Reading a nanobody interface on a Bacteroides BACON domain

The target is a BACON domain-containing protein from Bacteroides, and the chain used here may be only one domain of it. The binder is a nanobody, a single antibody domain that reaches its target mainly through three loops, CDR1, CDR2 and CDR3. Every structure and every outcome below is computed by a model; none is measured. Residues are numbered sequentially along each chain as shown.

Target sequence: MTVAPSSLNFTSAADNTGKTITATTKESAVSASSTETWCKTSVSGKVVTVKVIENSGASARTATVNISTASEFGSVKVTQEGTTI

Starting binder sequence: QVQLQESGGGLVQAGGSLRLSCAASGRTSSLFVMGWFRQAPGKEREFVAAINVLVGETKYVDSVKGRFTISRDNSKNTVYLEMNSLKPEDTAVYYCGAVLLGGSYTPSVGTMDYWGQGTQVTVSS

This is the structural model for those sequences.
Amino acid sequence: MTVAPSSLNFTSAADNTGKTITATTKESAVSASSTETWCKTSVSGKVVTVKVIENSGASARTATVNISTASEFGSVKVTQEGTTI
Amino acid sequence: QVQLQESGGGLVQAGGSLRLSCAASGRTSSLFVMGWFRQAPGKEREFVAAINVLVGETKYVDSVKGRFTISRDNSKNTVYLEMNSLKPEDTAVYYCGAVLLGGSYTPSVGTMDYWGQGTQVTVSS
């Protein structure tokens, strides 16, 4: 399985539209999960949509989106910037 | 730099049980998947089991489902393969492999970023 892109970057603002990850696989189904509650995933076919809540902290934060099929694992690094003043 | 060390191999009678361990050391914070492959004499190395060490999701080759269990102890950076109801066809050198974050895993030798040196499992009838 190949996932593209291999990383996503968000500003500190919430992103309720989301950014997408496309999985290329011969397997029939894809599932996704996130290591962090602020980084939310949903799946349609082999496309994973990633949405984030606002990061009100000063520091950037990271999450991993796990993507899997019957036989395969993939990971995508998600970085969300902190809020600057 | 990740180092993998297998242990727990040995000789066992058919129907018996063994537990393999694979301890990871070095820069283990970037580990994504750990797994077991095996190579019988004169055969290619084949997939046995894998675990996503971040979330605990597991995969198995069909021939070991219900008999083998992969598990993790993240506090020790170690994965285990509990092998039950062993058969002579399970005789092989068992290799631990690992995939780093940002990679993808398929049940293929070529996807592994790191390998251990292997541990022999022999199942006699």
């Amino acid at each position: 399985m190949t996932v593209a892109p291999s990383s996503l970057n968000f500003t500190s603002a919430a992103d309720n539209t989301g950014k997408t990850i496309t999985a290329t696989t011969k397997e029939s189904a894809v599932s996704a999960s996130s290591t962090e509650t602020w980084c939310k995933t949903s799946v349609s076919g082999k496309v994973v949509t990633v949405k984030v809540i606002e990061n009100s902290g000063a520091s950037a934060r990271t999450a991993t989106v796990n993507i899997s099929t019957a036989s395969e694992f993939g990971s995508v690094k998600v970085t969300q910037e902190g809020t600057t003043i | 730099q990740v180092q993998l060390q297998e242990s727990g191999g040995g000789l066992v009678q058919a129907g018996g049980s063994l537990r393999l361990s694979c301890a990871a050391s070095g820069r283990t914070s970037s580990l994504f998947v750990m797994g077991w492959f095996r190579q019988a004499p004169g055969k290619e190395r084949e997939f046995v089991a894998a675990i996503n060490v971040l979330v605990g999701e597991t995969k198995y080759v069909d021939s070991v489902k219900g008999r083998f269990t992969i598990s993790r102890d993240n506090s020790k950076n170690t994965v285990y393969l509990e092998m039950n109801s062993l058969k002579p066809e399970d005789t092989a050198v068992y290799y631990c492999g690992a995939v780093l974050l940002g990679g993808s895993y398929t049940p293929s030798v070529g996807t592994m970023d790191y390998w251990g040196q292997g541990t022999q499992v022999t199942v006699s009838s």

The site lies mostly on target strands, around N66 to S68 and E72 to K77, with nearby loops contributing M1 and T69 to S71. Its most prominent nonpolar feature is the aromatic ring of F73. Around it are small polar residues, exposed backbone, an acid (E72) and a base (K77). In the starting design, binder residues F32, V33, N52, E57, K59 and Y105 all contact F73. The starting design is the first current lead, and each variant is compared with the current lead of its moment.

Up, down or flat: where does predicted binding go after G102→T? G102 is in CDR3, and its backbone hydrogen-bonds to target S75.

Result: Down, by prediction. The starting design remains the current lead. T102 has no reliably modelled position, so the contacts do not explain the loss.

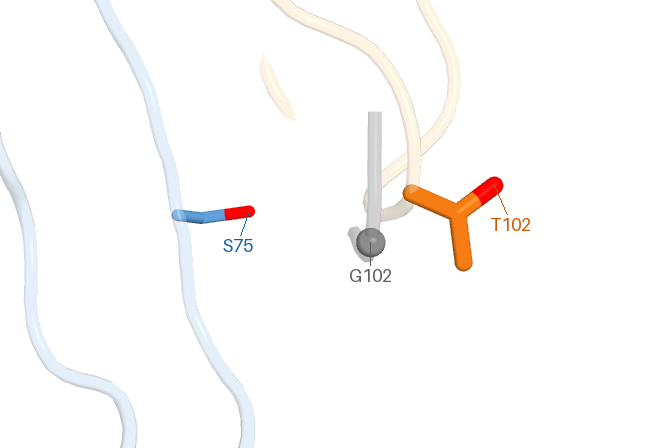
Close-up of G102→T near target S75, with the old side chain gray, the new one orange and the target's residues blue. Dashes in these pictures mark polar contacts in a single prediction; the text counts only contacts that most of the models share.

My supervisor asked me to check this one, so I would be grateful for your help: is the T58→V version a better binder than the current lead? T58, in CDR2, only grazes target F73.

Result: No, the two are predicted to be on par, and the lead stays. V58 makes no lasting contact with the target. A side chain this marginal probably has little to lose or gain.

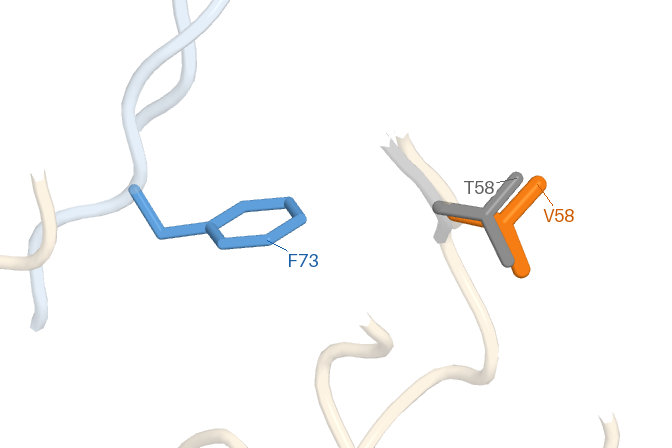
Close-up of T58→V, with target F73 drawn.

If the binder carried Y105→V, would its binding to the target get stronger? Y105, in CDR3, pairs backbone to backbone with target F73 and also lays its side chain against F73.

Result: No, binding is predicted to stay about the same, so the lead is unchanged. V105 keeps both the backbone pairing and the contact with F73, while neighbouring P107 shifts from target S71 to F73. The preserved contacts probably account for the even outcome.

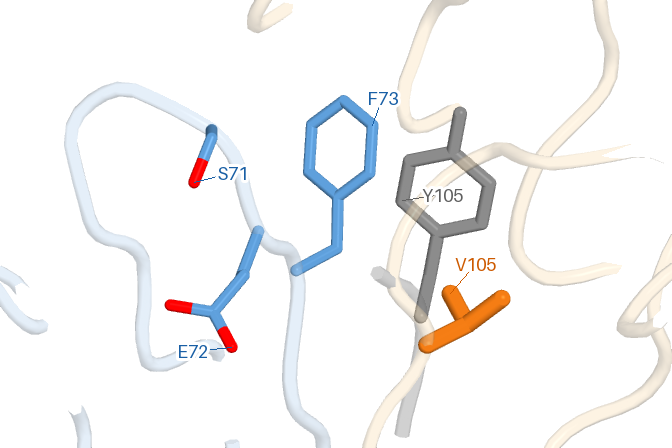
Close-up of Y105→V, with target S71, E72 and F73 drawn.

Can I order F32→M without worrying about losing binding? F32, in CDR1, rests against target F73, G74 and S75.

Result: No, binding likely drops, according to the prediction, and the lead stays. M32 cannot be placed with confidence. One plausible reason is that methionine is nonpolar but lacks the aromatic ring that phenylalanine sets beside F73.

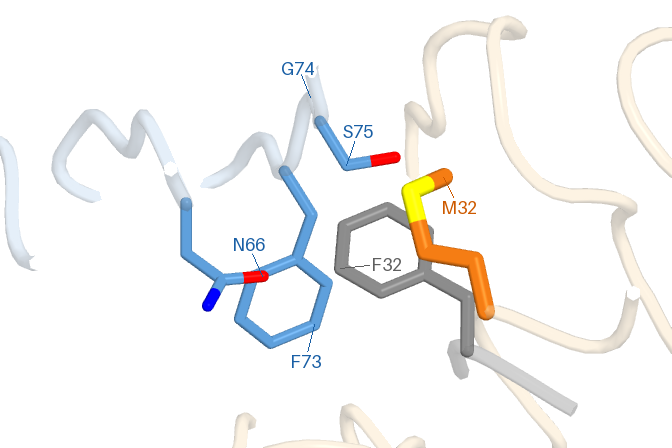
Close-up of F32→M, with target N66, F73, G74 and S75 drawn.

For the K59→R variant, in which direction does binding to the target change? K59, in CDR2, uses its side chain to hydrogen-bond to the backbone of target T69 and A70, and it also touches A70, S71 and F73.

Result: Upward; binding is predicted to improve, and this variant becomes the current lead. R59 shows the same contacts as K59, so they do not explain the gain. Arginine keeps the positive charge and has more hydrogen-bonding capacity, which may help beside so much exposed backbone.

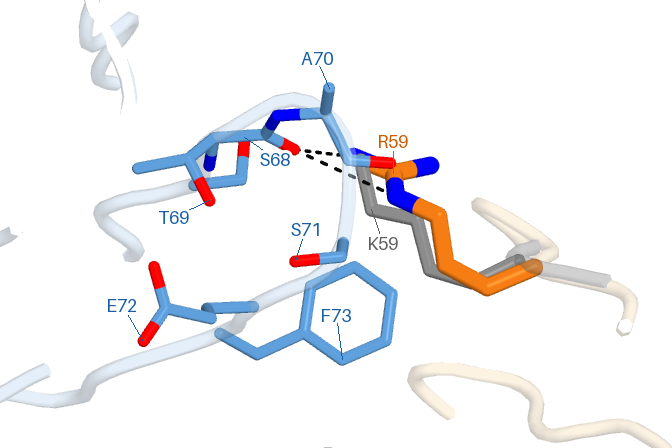
Close-up of K59→R, with target S68, T69, A70, S71, E72 and F73 drawn.

Is binding to the target enhanced by the Y105→F variant, now built on the lead with R59? Y105 still pairs its backbone with target F73 and covers that residue with its ring.

Result: Yes, enhanced, and by a large predicted margin. This variant becomes the current lead. F105 keeps the backbone pairing and the contact with F73, although S104 loses its hydrogen bond to the backbone of target M1. The likely benefit is an aromatic ring without a polar hydroxyl group at a mostly nonpolar contact.

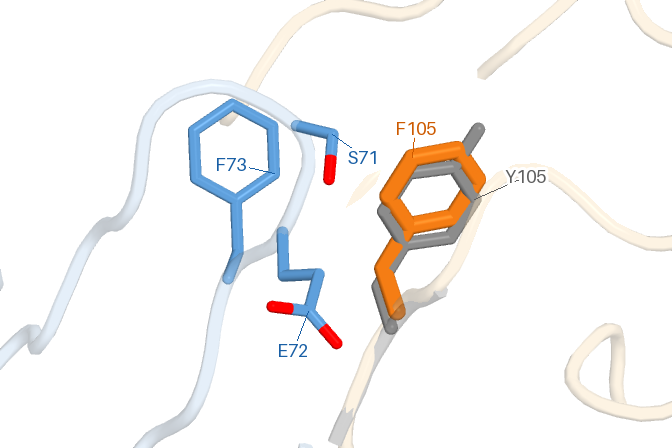
Close-up of Y105→F, with target S71, E72 and F73 drawn.

Up, down or flat: what does T106→F do to predicted binding? T106, in CDR3, hydrogen-bonds through its side chain to the backbone of target M1 and to E72, and also rests against E72.

Result: Down, by a large predicted margin, so the lead is kept. F106 has no trustworthy position in the model. Phenylalanine is much bulkier than threonine and its side chain cannot form such hydrogen bonds, which probably makes it a poor replacement.

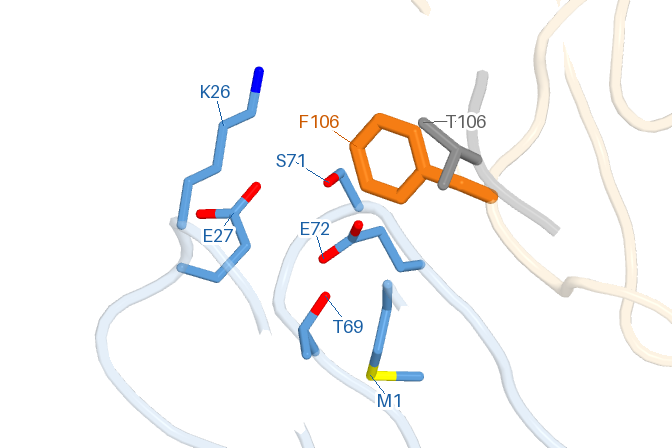
Close-up of T106→F, laid onto the earlier design's pose, with target M1, K26, E27, T69, S71 and E72 drawn.

My supervisor would like a second opinion: is the F32→L + P107→G version a better binder than the current lead? F32 contacts target F73, G74 and S75, while P107, in CDR3, contacts S71.

Result: No, it is predicted to be a poorer binder, and the lead stays. L32 keeps G74 and S75 but loses F73, and G107 has no steady contact. T106 also loses its hydrogen bonds to M1 and E72, while S104 regains one to the M1 backbone. Less nonpolar contact probably contributes, but the two substitutions cannot be separated here.

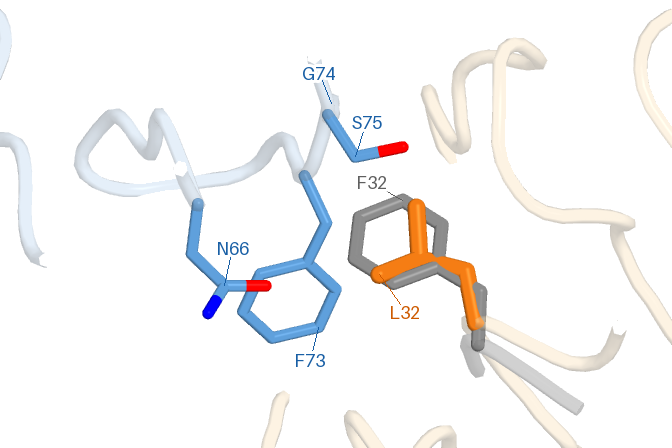
Close-up of F32→L, with target N66, F73, G74 and S75 drawn.

If the binder carried R59→A + F105→R, would its binding get stronger? R59 hydrogen-bonds to the backbone of target T69 and A70 and touches A70, S71 and F73; F105 pairs with F73 and covers it.

Result: No, it is predicted to weaken greatly instead, and the lead stays. Neither new residue is placed with confidence. The pair removes a charged side chain from 59 and puts a charge where an aromatic ring met F73; either change could hurt, and this variant cannot say which matters more.

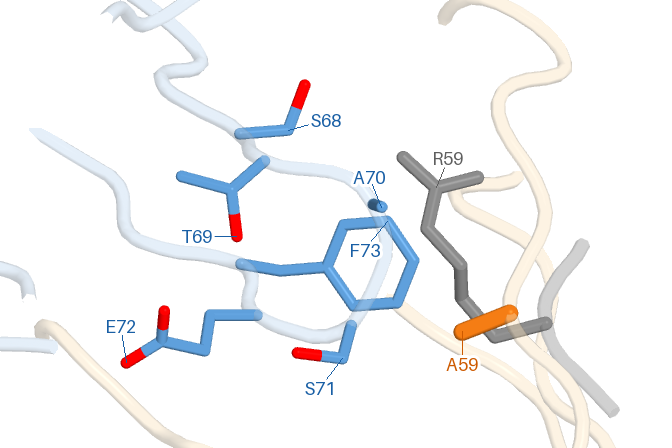
Close-up of R59→A, with target S68, T69, A70, S71, E72 and F73 drawn.

Can I order F32→Y without worrying about losing binding? F32 still sits against target F73, G74 and S75.

Result: Yes, binding should improve, according to the prediction, and this variant becomes the current lead. Y32 keeps all three contacts and adds hydrogen bonds to N66 and to the backbone of G74; nearby, L54 gains contact with T35. The likely reason is that tyrosine keeps the aromatic ring and adds a polar group that the target can use.

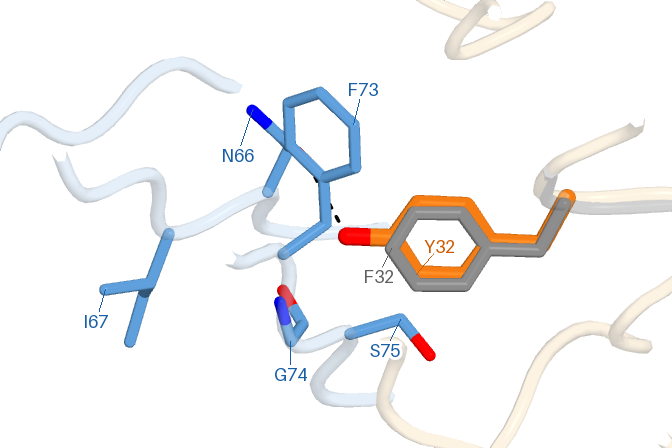
Close-up of F32→Y, with target N66, I67, F73, G74 and S75 drawn.

For the G102→T variant, this time on the lead with Y32, R59 and F105, in which direction does binding change? As in the starting design, the G102 backbone hydrogen-bonds to target S75.

Result: No directional change is predicted, so the lead stays. T102 now rests against K77, and its hydrogen bond to S75 is no longer seen. One contact gained for one lost may explain the balance. The same substitution looked harmful in the starting design, so its effect seems to depend on the surrounding residues.

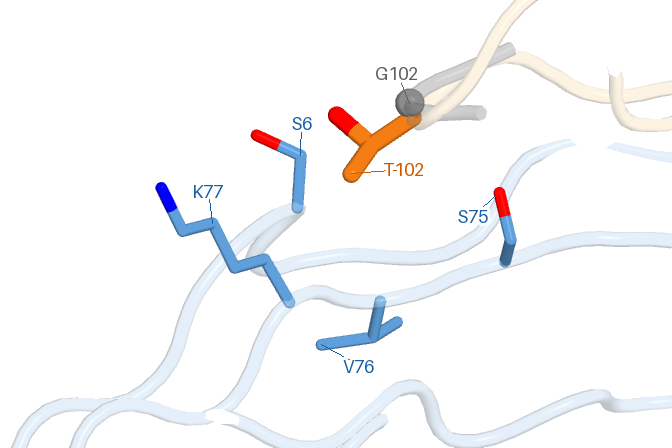
Close-up of G102→T, with target S6, S75, V76 and K77 drawn.

Is binding to the target enhanced by the Y32→L variant? Y32 hydrogen-bonds to target N66 and the G74 backbone, and touches F73, G74 and S75.

Result: No, diminished, by prediction, and the lead stays. L32 touches only G74 and S75. S104 gains a hydrogen bond to the M1 backbone, but L54 loses T35, V55 loses N66 and G103 loses its backbone pairing with S75. Leucine has neither the ring nor the polar group of tyrosine, which probably explains much of the drop.

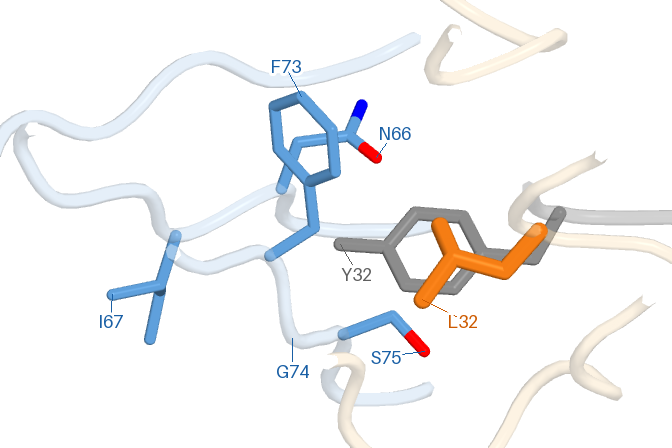
Close-up of Y32→L, with target N66, I67, F73, G74 and S75 drawn.

Up, down or flat: how does predicted binding respond to R59→Y? R59 hydrogen-bonds to the backbone of target T69 and A70 and touches A70, S71 and F73.

Result: Down, by a large predicted margin; the lead is unchanged. Y59 touches only S71. Tyrosine is large and partly polar, but it lacks arginine's positive charge, and the hydrogen bonds to the target backbone are gone.

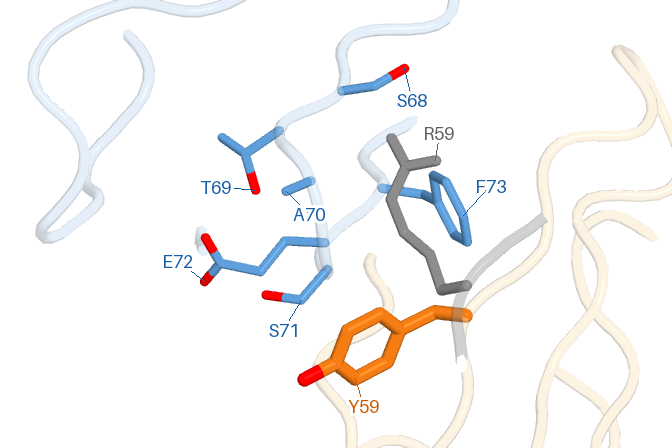
Close-up of R59→Y, with target S68, T69, A70, S71, E72 and F73 drawn.

Another check for my supervisor: is the T106→Q version a better binder than the current lead? T106 hydrogen-bonds to the backbone of target M1 and to E72, and rests against E72.

Result: No, it is predicted to be a much poorer binder, and the lead stays. Q106 has no confident position. Glutamine is polar, so lost polarity is not the obvious cause; its greater length may be the problem.

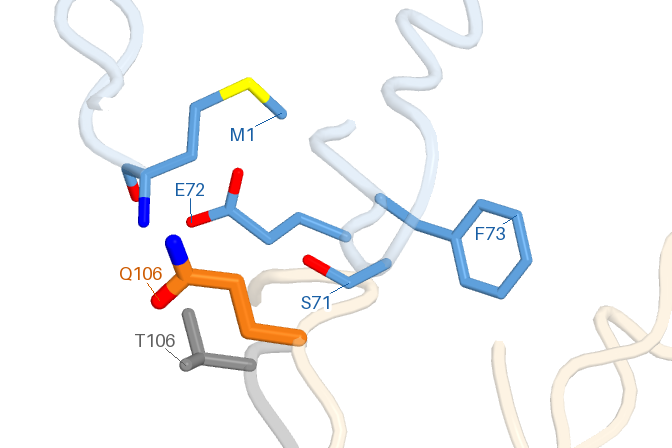
Close-up of T106→Q, laid onto the earlier design's pose, with target M1, S71, E72 and F73 drawn.

If the binder carried S104→N, would it bind more strongly? S104, in CDR3, lightly brushes target M1, V3, F73 and G74.

Result: No, predicted binding stays about the same, and so does the lead. N104 rests against G74. Asparagine is also small and polar, which fits the modest effect.

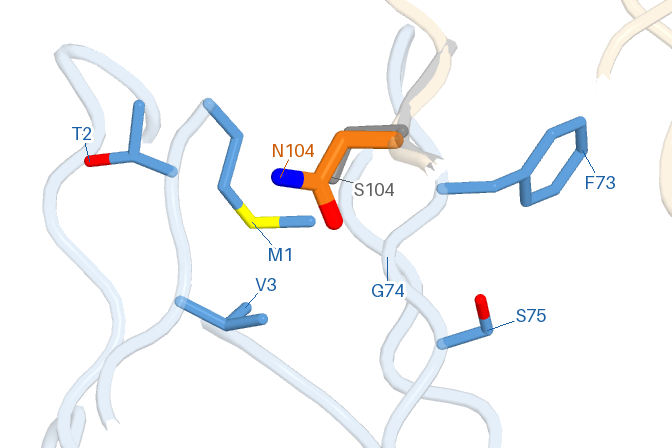
Close-up of S104→N, with target M1, T2, V3, F73, G74 and S75 drawn.

Can I order S104→G without worrying about losing binding? The residue replaced is the same S104, with its light touches on target M1, V3, F73 and G74.

Result: No, binding likely drops, according to the prediction, and the lead stays. G104 only brushes F73 and G74. L54 also loses T35, and G103 loses its backbone pairing with S75. With no side chain, glycine has little to offer M1 and V3, which may be part of the cause.

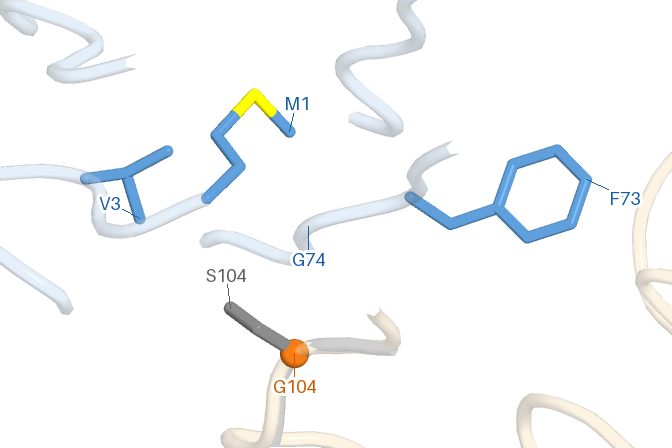
Close-up of S104→G, with target M1, V3, F73 and G74 drawn.

For the G102→T + S104→V variant, in which direction does binding change? The G102 backbone hydrogen-bonds to target S75, and S104 brushes M1, V3, F73 and G74.

Result: Upward; binding is predicted to improve, and this variant becomes the current lead. T102 rests against K77 and V104 against M1, while L54 loses T35 and T106 loses its hydrogen bond to E72. G102→T alone is flat on this same lead, so the gain seems to need S104→V, alone or in combination. A nonpolar valine beside nonpolar M1 is a plausible reason.

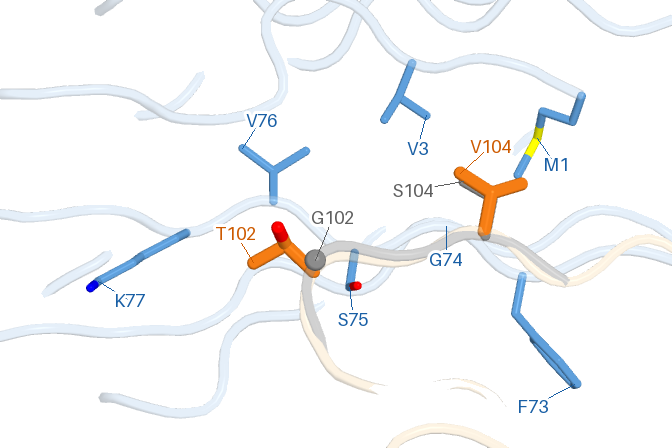
Close-up of G102→T + S104→V, with target M1, V3, F73, G74, S75, V76 and K77 drawn.

Is binding to the target enhanced by the L101→V + T106→F variant? L101, in CDR3, slightly touches target T64 and S75, and T106 hydrogen-bonds to the backbone of M1.

Result: No, greatly diminished, by prediction, and the lead stays. Neither new residue is confidently placed. T106→F alone was also strongly unfavorable on an earlier lead, so bulk at 106 is a likely contributor, but L101→V is never tested by itself.

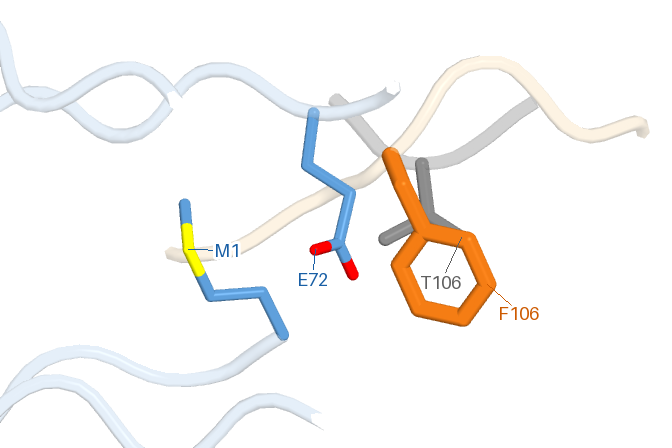
Close-up of T106→F, laid onto the earlier design's pose, with target M1 and E72 drawn.

The overall best is therefore the variant with F32→Y, K59→R, G102→T, S104→V and Y105→F. It is predicted to bind far better than the starting design, and its modelled interface is confident.

Final binder sequence: QVQLQESGGGLVQAGGSLRLSCAASGRTSSLYVMGWFRQAPGKEREFVAAINVLVGETRYVDSVKGRFTISRDNSKNTVYLEMNSLKPEDTAVYYCGAVLLTGVFTPSVGTMDYWGQGTQVTVSS

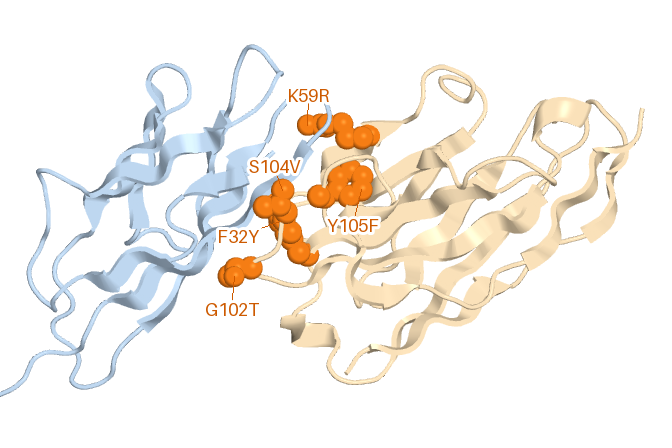
The whole final complex, with the target pale blue, the binder pale orange and the side chains that differ from the start shown as orange spheres.

What does this target want from a binder? The predictions favor an aromatic residue at 32, ideally tyrosine, which covers F73 and hydrogen-bonds to N66 and the G74 backbone; methionine and leucine do worse. At 59 they favor a long, positively charged side chain, arginine over lysine, reaching the backbone of T69 and A70. Tyrosine fails there, and alanine appears only in a failed pair. At 105 phenylalanine suits F73 best, while tyrosine and valine are similar to each other; arginine is doubtful, having been tried only alongside alanine at 59.

Position 106 favors small, polar threonine near M1, and larger phenylalanine or glutamine is best avoided. At 104 valine looks promising beside M1, though it is tried only with threonine at 102; serine and asparagine are equivalent, and glycine is worse. Threonine at 102 depends on its surroundings. Position 58 tolerates threonine or valine, and the need for proline at 107 remains unsettled.

Some contacts are never tested by substitution but are worth keeping: N52 with N66, E57 with S68, V33 with F73, and the backbone pairing of G103 with S75. In short, the predictions favor aromatic cover for F73, polar groups for the exposed backbone around it, and no excess bulk near M1 and E72.